# Substitutions in a minibinder against a bacterial START-like domain-containing protein

Target, a START-like domain-containing protein: MEDRIKYEMEFVIQSSPSLLYNYLSTPSGLSEWYADNVNSRGELFTFIWEGSEEQAKLLSKKTDERVKFRWMDDVDNEESYFFELRIQVDEITKDVSLMITDFADDEDEVEEGKMLWENMVSNLKQVLGST

Starting minibinder: QSLRRQFISQLIRQAAEALRRDGADDEEIEAVRRLAAALEDDEGEDFTLSQNVQVILYFLRRLLRRRRAQ

Backbone model:
């Protein structure tokens, strides 16, 4: 079992990169849109939905640019699998986009994952006041 | 409503914990698969799962797929 499907999504976000980065990279920021509650100890982030916990390891981050995680269920695999939240600023229009990279085990999971990301990003836009 | 959502979430959490432990046998795995399928069918008729339950179910389905591949 080694060939997972990599997929990417783009969402235009009306926010400064630094404000958006704060919502992508901190437990308090993630708690506003991604999960009911998020806490961290070192590189270990715990995401909570209805009391159900899922843990991810913070792999890397770069201020105002990106944050990359790996679910603990994937930690015993190669470093190929992750999910990444990246901020992209168009050099011409100055539009800010949230770029999401994620992996799924099959096409059904890709479709499910995309629906979940769409719903969560809708929450993020609402929190940011995007119009 | 809220109580039904909490009950469903707890069942899913218990199923996920069972699957993460190495002790689950084929019968337990199939029972979990049937639970996930029943929740999906119910959603398609006149039931809409909350976003939180959908997230929890997503992770349960991932665990089921990975157990199936073993």
């Amino acid at each position: 079992m080694e060939d997972r499907i990599k997929y990417e999504m783009e969402f235009v976000i009306q926010s400064s990169p630094s404000l958006l980065y704060n919502y992508l990279s901190t437990p308090s920021g993630l708690s506003e849109w991604y999960a009911d509650n998020v806490n961290s100890r070192g590189e270990l982030f715990t995401f909570i939905w209805e009391g159900s916990e899922e843990q991810a390891k913070l792999l890397s981050k770069k201020t105002d640019e990106r944050v990359k995680f790996r679910w603990m269920d994937d930690v015993d695999n190669e470093e190929s699998y992750f999910f990444e939240l990246r901020i992209q600023v168009d050099e011409i229009t100055k539009d800010v986009s949230l770029m999401i990279t994620d992996f799924a085990d099959d096409e059904d999971e890709v479709e499910e994952g995309k629906m979940l990301w769409e719903n969560m990003v809708s929450n993020l836009k609402q929190v940011l006041g995007s119009t | 409503q809220s109580l039904r959502r909490q009950f469903i979430s707890q069942l899913i959490r218990q199923a996920a914990e069972a699957l993460r432990r190495d002790g689950a046998d084929d019968e337990e795995i199939e029972a979990v698969r049937r639970l996930a399928a029943a929740l999906e069918d119910d959603e398609g008729e006149d039931f809409t799962l909350s976003q939180n339950v959908q997230v929890i179910l997503y992770f349960l389905r991932r665990l089921l797929r990975r157990r199936r591949a073993q």

Every binding verdict and structure here came from prediction, not measurement.

## Step 1

When it came to binder Gln51 to Asn and Val55 to Phe, predicted binding got far worse. Gln51 had hydrogen-bonded to target Asn123, and Val55 had rested against target Trp49 and Met120. The variant could not be placed reliably, perhaps because phenylalanine needed more room. The starting design remained the incumbent, the best so far.

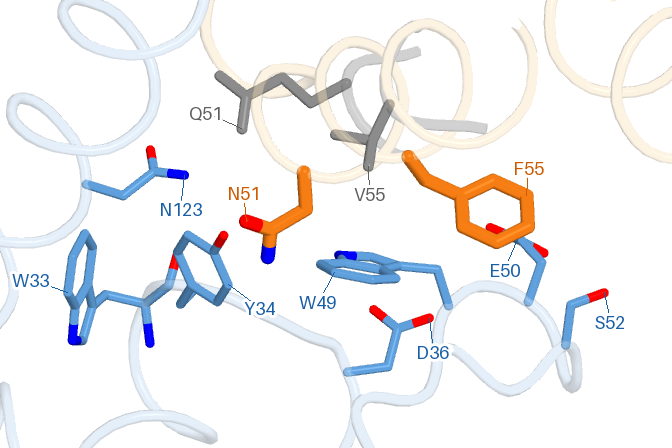
Gln51 to Asn and Val55 to Phe near target Trp49 and Asn123, with old side chains gray, new ones orange and target residues blue. The close-ups each come from a single predicted structure, whose polar contacts are dashed; some don't hold up in repeat predictions, and the text doesn't count them.

## Step 2

According to the prediction, the variant with Asn52 to Ala, Arg65 to Met and Arg66 to Lys bound far worse than the incumbent and was dropped. Asn52 had hydrogen-bonded to target Asp36 and Glu50, while both arginines had formed salt bridges. Alanine and methionine lacked those polar groups, possibly explaining why no dependable complex emerged.

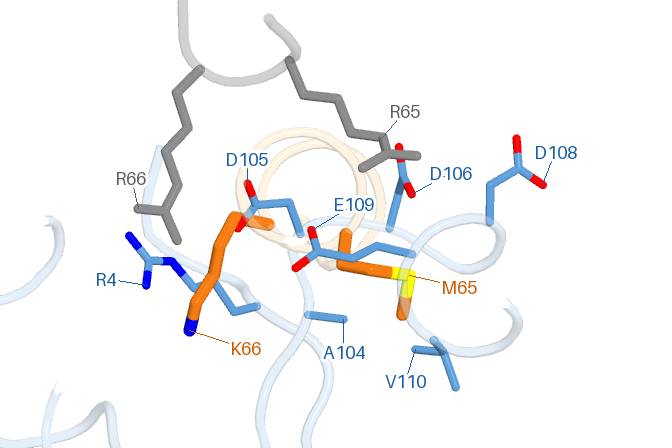
Arg65 to Met and Arg66 to Lys, overlaid on the incumbent's pose near target Asp105, Asp106 and Glu109.

## Step 3

The variant with Val55 to Leu and Tyr58 to Asn showed far poorer modelled binding and was discarded. Its placement was uncertain. Asparagine probably could not replace the ring lying against target Glu109, Glu112 and Leu116, and position 55 had again grown larger.

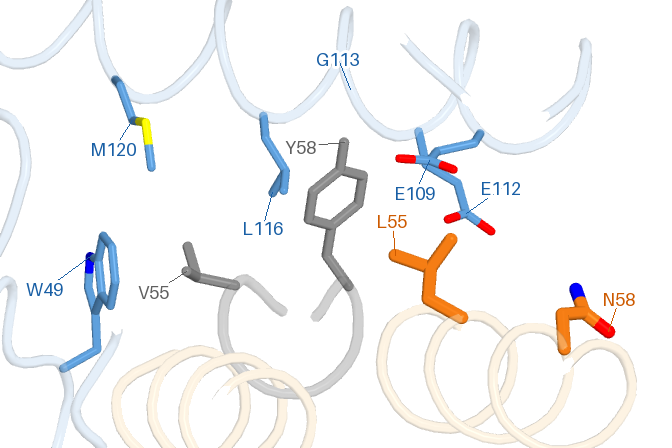
Val55 to Leu and Tyr58 to Asn, overlaid on the incumbent's pose near target Trp49 and Leu116.

## Step 4

The thing to know about Phe59 to Ile with Arg61 to Asn was that it greatly weakened the predicted interaction, so the incumbent stayed. Phe59 had nestled against target Trp49, Glu54 and Trp71, and Arg61 had paired with target Glu112. Either loss might explain the lack of a convincing complex.

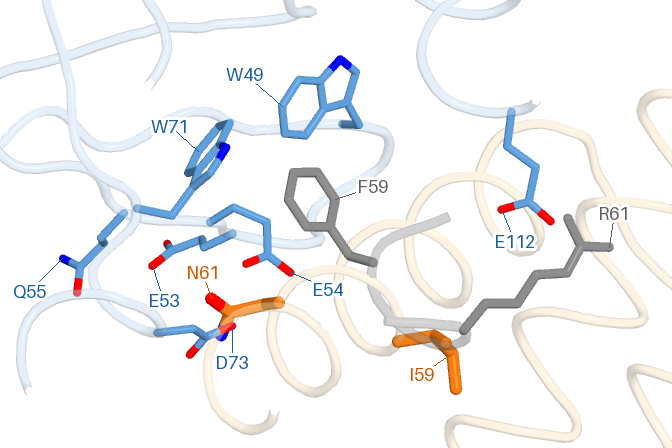
Phe59 to Ile and Arg61 to Asn, overlaid on the incumbent's pose near target Trp49, Trp71 and Glu112.

## Step 5

With Arg20 to Lys and Asp22 to Pro, predicted binding got better, and both were carried forward. Arg20, in the first helix, had formed salt bridges with target Glu54 and Asp73, whereas lysine only grazed target Glu53 and Glu54. Loop position 22 made no lasting target contact either way, so the contacts did not explain the gain.

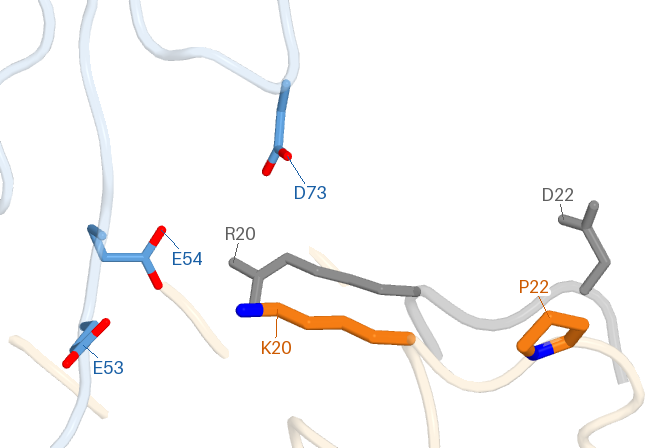
Arg20 to Lys and Asp22 to Pro, with target Glu53, Glu54 and Asp73.

## Step 6

The variant with Arg13 to Ile, Phe59 to Asn and Arg62 to Tyr was predicted to bind far worse than the incumbent and was rejected. Asn59 touched target Glu54 but neither tryptophan, again suggesting that the ring mattered. However, Ile13 also lost a hydrogen bond to the target backbone, and Tyr62 traded a salt bridge with target Glu109 for hydrogen bonds to target Arg4 and Asp74.

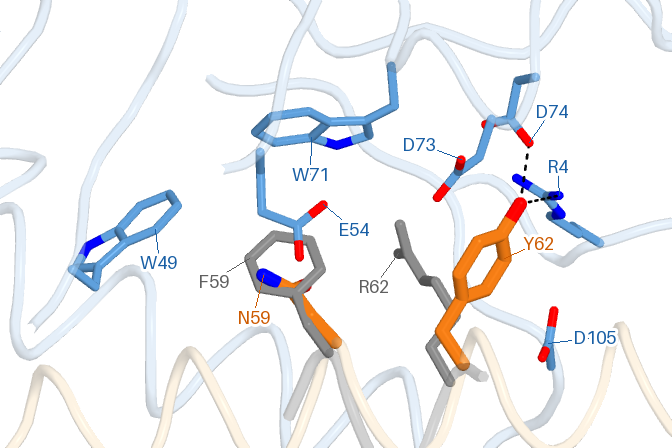
Phe59 to Asn and Arg62 to Tyr near target Arg4, Trp49, Trp71 and Asp74.

## Step 7

The variant with Ala36 to Val, Gln51 to Val and Ile56 to Val showed essentially unchanged computed binding and was not adopted. Val51 still touched target Asn119 but lost the hydrogen bond to target Asn123, which therefore seemed dispensable. Val56 preserved the packing against target Trp49 and Ser52, and position 36 stayed off the interface.

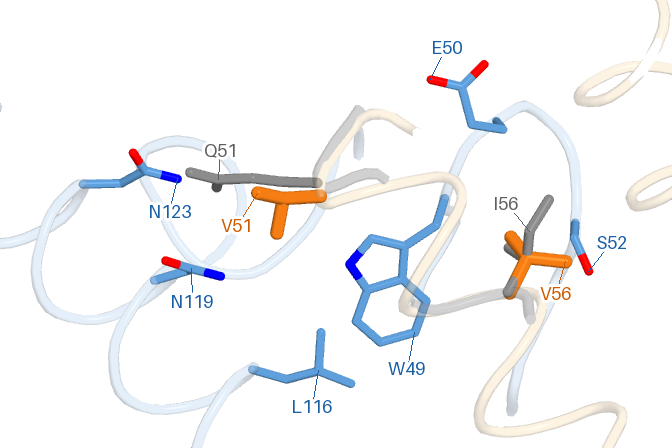
Gln51 to Val and Ile56 to Val near target Trp49, Asn119 and Asn123.

## Step 8

Together, Arg65 to Tyr and Arg66 to His weakened the predicted interaction and were dropped. The arginines had paired with target Asp74, Asp105, Asp106, Glu109 and Glu112. Tyr65 instead leaned on target Asp105, and His66 hydrogen-bonded to target Arg4, probably poor compensation for losing positive charge beside so acidic a surface.

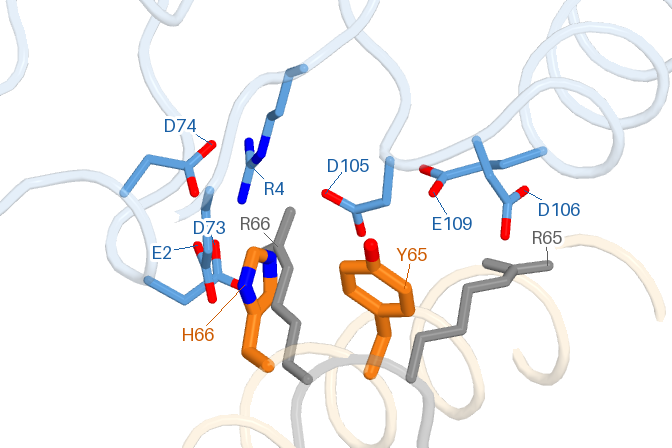
Arg65 to Tyr and Arg66 to His near target Arg4, Asp105 and Asp106.

## Step 9

When it came to Ser9 to Gln, Ile56 to Val and Arg62 to Glu, modelled binding got far worse, and the incumbent stood. No trustworthy arrangement emerged. Val56 had been tolerated earlier, so suspicion fell on the charge reversal facing target Glu109, although Ser9 had also touched target Glu50.

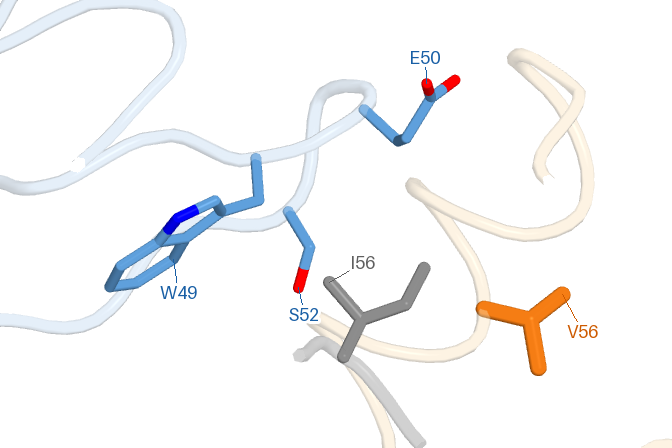
Ile56 to Val, overlaid on the incumbent's pose near target Trp49, Glu50 and Ser52.

## Step 10

According to the prediction, the variant with Arg13 to Trp, Asn52 to His and Arg66 to Gln bound far worse and was set aside. His52 kept the hydrogen bond to target Asp36. Trp13 lost one to the backbone of target Glu50, and Gln66 lost salt bridges to target Asp74 and Asp105, but neither loss could be singled out.

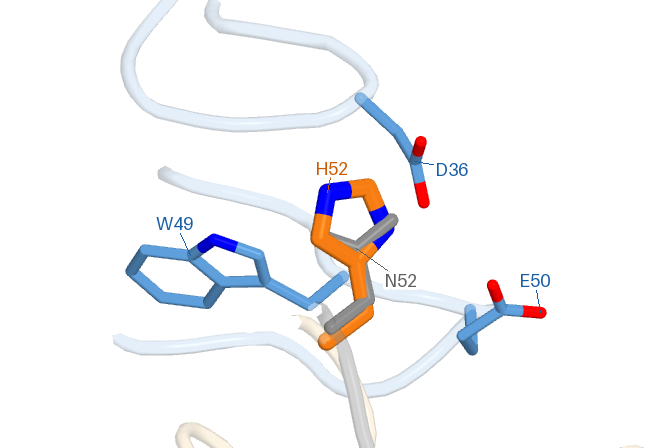
Asn52 to His near target Asp36, Trp49 and Glu50.

## Step 11

The variant with Arg13 to Leu and Ala18 to Thr showed better predicted binding and became the incumbent. Leu13 merely brushed target Glu50, giving up arginine's hydrogen bond, and position 18 stayed off the interface. The benefit may have been indirect: binder Lys20 gained hydrogen bonds to the target's Ser52 and Glu53 backbone, while binder Arg65 switched a salt bridge from target Glu112 to Asp105.

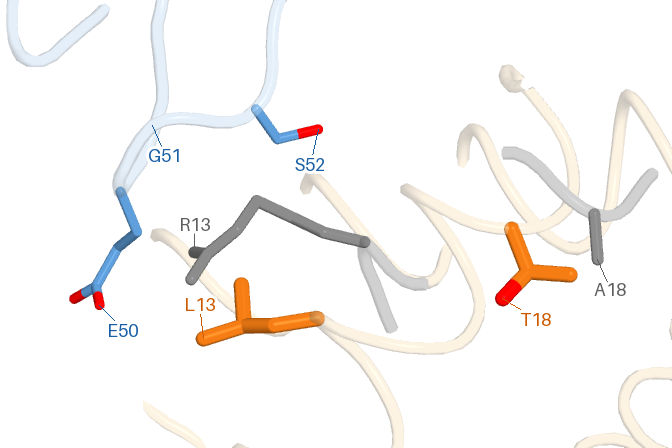
Arg13 to Leu and Ala18 to Thr, with target Glu50, Gly51 and Ser52.

## Step 12

The thing to know about Glu45 to Arg, Ile56 to Val and Tyr58 to Phe was that they strengthened the computed interaction, so all were kept. Val56 and Phe58 retained their predecessors' packing, though Phe58 lacked the hydrogen bond to target Glu109. Loop position 45 never held a stable target contact, but its new positive charge may have suited this acidic target.

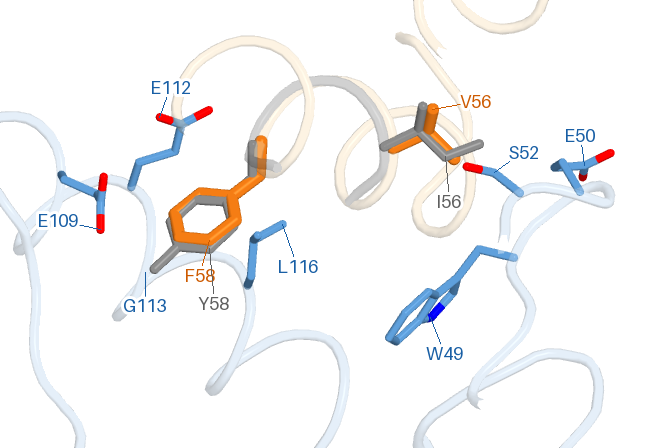
Ile56 to Val and Tyr58 to Phe near target Trp49, Glu109 and Leu116.

## Step 13

With Leu13 to Glu, Phe59 to Ile and Arg61 to Gln, predicted binding got far worse, and the incumbent remained. The binder's position was unresolved. Plausible causes included repulsion from target Glu50, lost aromatic packing against target Trp49 and Trp71, and the missing salt bridge to target Glu112.

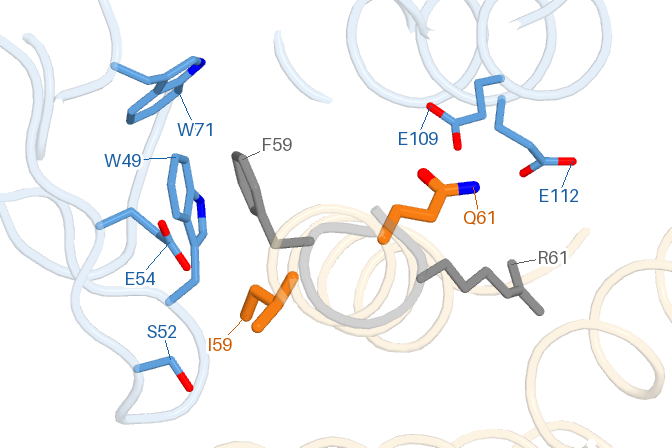
Phe59 to Ile and Arg61 to Gln near target Trp49, Trp71 and Glu112.

## Step 14

The variant with Asn52 to Ser and Val55 to Ala was predicted to bind about as well as the incumbent, which stayed. Serine preserved the hydrogen bond to target Asp36. Alanine no longer reached target Met120 but still met target Trp49 and Leu116, suggesting that position 55 tolerated shrinking better than growing.

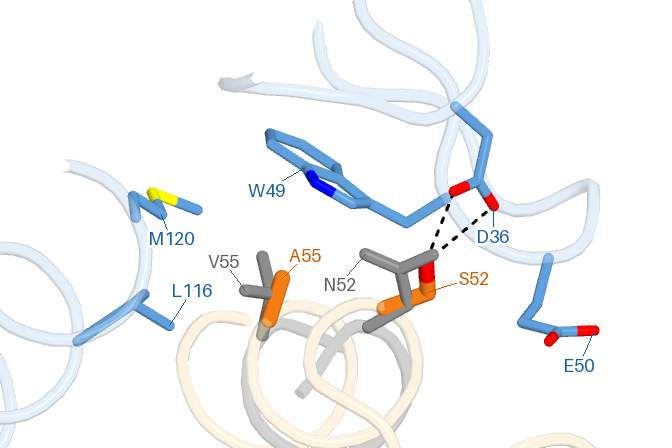
Asn52 to Ser and Val55 to Ala near target Asp36, Trp49 and Met120.

## Step 15

The variant with Phe58 to Tyr and Arg66 to Lys showed roughly unchanged modelled binding and was not kept. Tyr58 regained the hydrogen bond to target Glu109. Lys66 exchanged arginine's salt bridges for a hydrogen bond to the backbone of target Asp73. Keeping a ring and a positive charge may have sufficed.

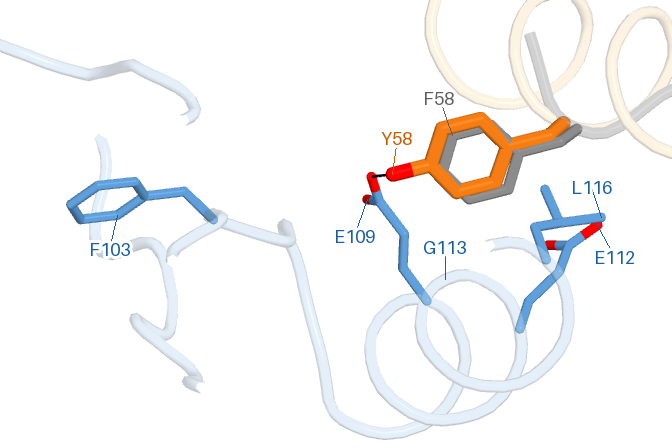
Phe58 to Tyr near target Glu109, Glu112 and Leu116.

## Step 16

Together, Val55 to Lys, Phe59 to Leu and Arg61 to Asp greatly weakened the predicted interaction and were rejected. No reliable complex was obtained. Each was a plausible liability: a charge facing target Trp49, Leu116 and Met120, a missing aromatic ring, and an acid opposite target Glu112.

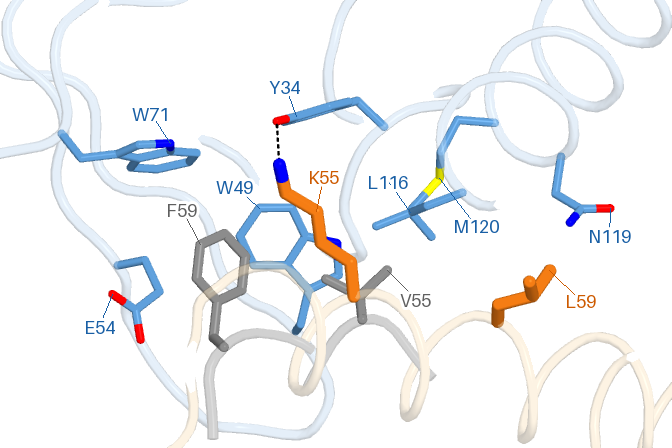
Val55 to Lys and Phe59 to Leu near target Trp49, Trp71 and Met120.

## The resulting design

The best design combined the substitutions from steps 5, 11 and 12 and was predicted to bind far better than the starting minibinder.

Final sequence: QSLRRQFISQLILQAAETLKRPGADDEEIEAVRRLAAALEDDEGRDFTLSQNVQVVLFFLRRLLRRRRAQ

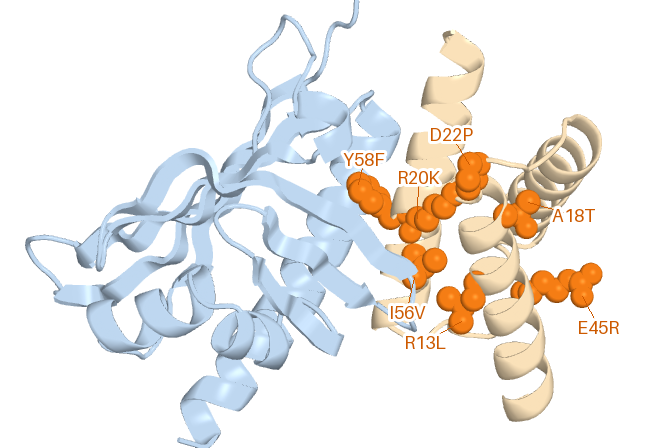
The final complex, with the target pale blue, the binder pale orange and side chains differing from the start as orange spheres.

## What this target wanted

Because substitutions always came in groups, each position's preference remained an inference. The predictions favored an interface carried by the binder's third helix, with Phe59 against target Trp49 and Trp71 and either Phe or Tyr at 58 against target Leu116. Nearby, they favored a small nonpolar side chain at binder position 55, Val or Ile at 56, and a compact hydrogen-bonding residue, Asn or Ser, at 52.

Around this core, they favored positive charge at binder positions 62, 65 and 66, facing the target's acids. Binder Arg61 fitted that pattern but was never changed without Phe59. In the first helix, Leu13 and Lys20 accompanied predicted gains.

The changes to avoid, by these predictions, were removing either aromatic ring, enlarging position 55, and neutralizing or reversing the third helix's positive charges at the interface.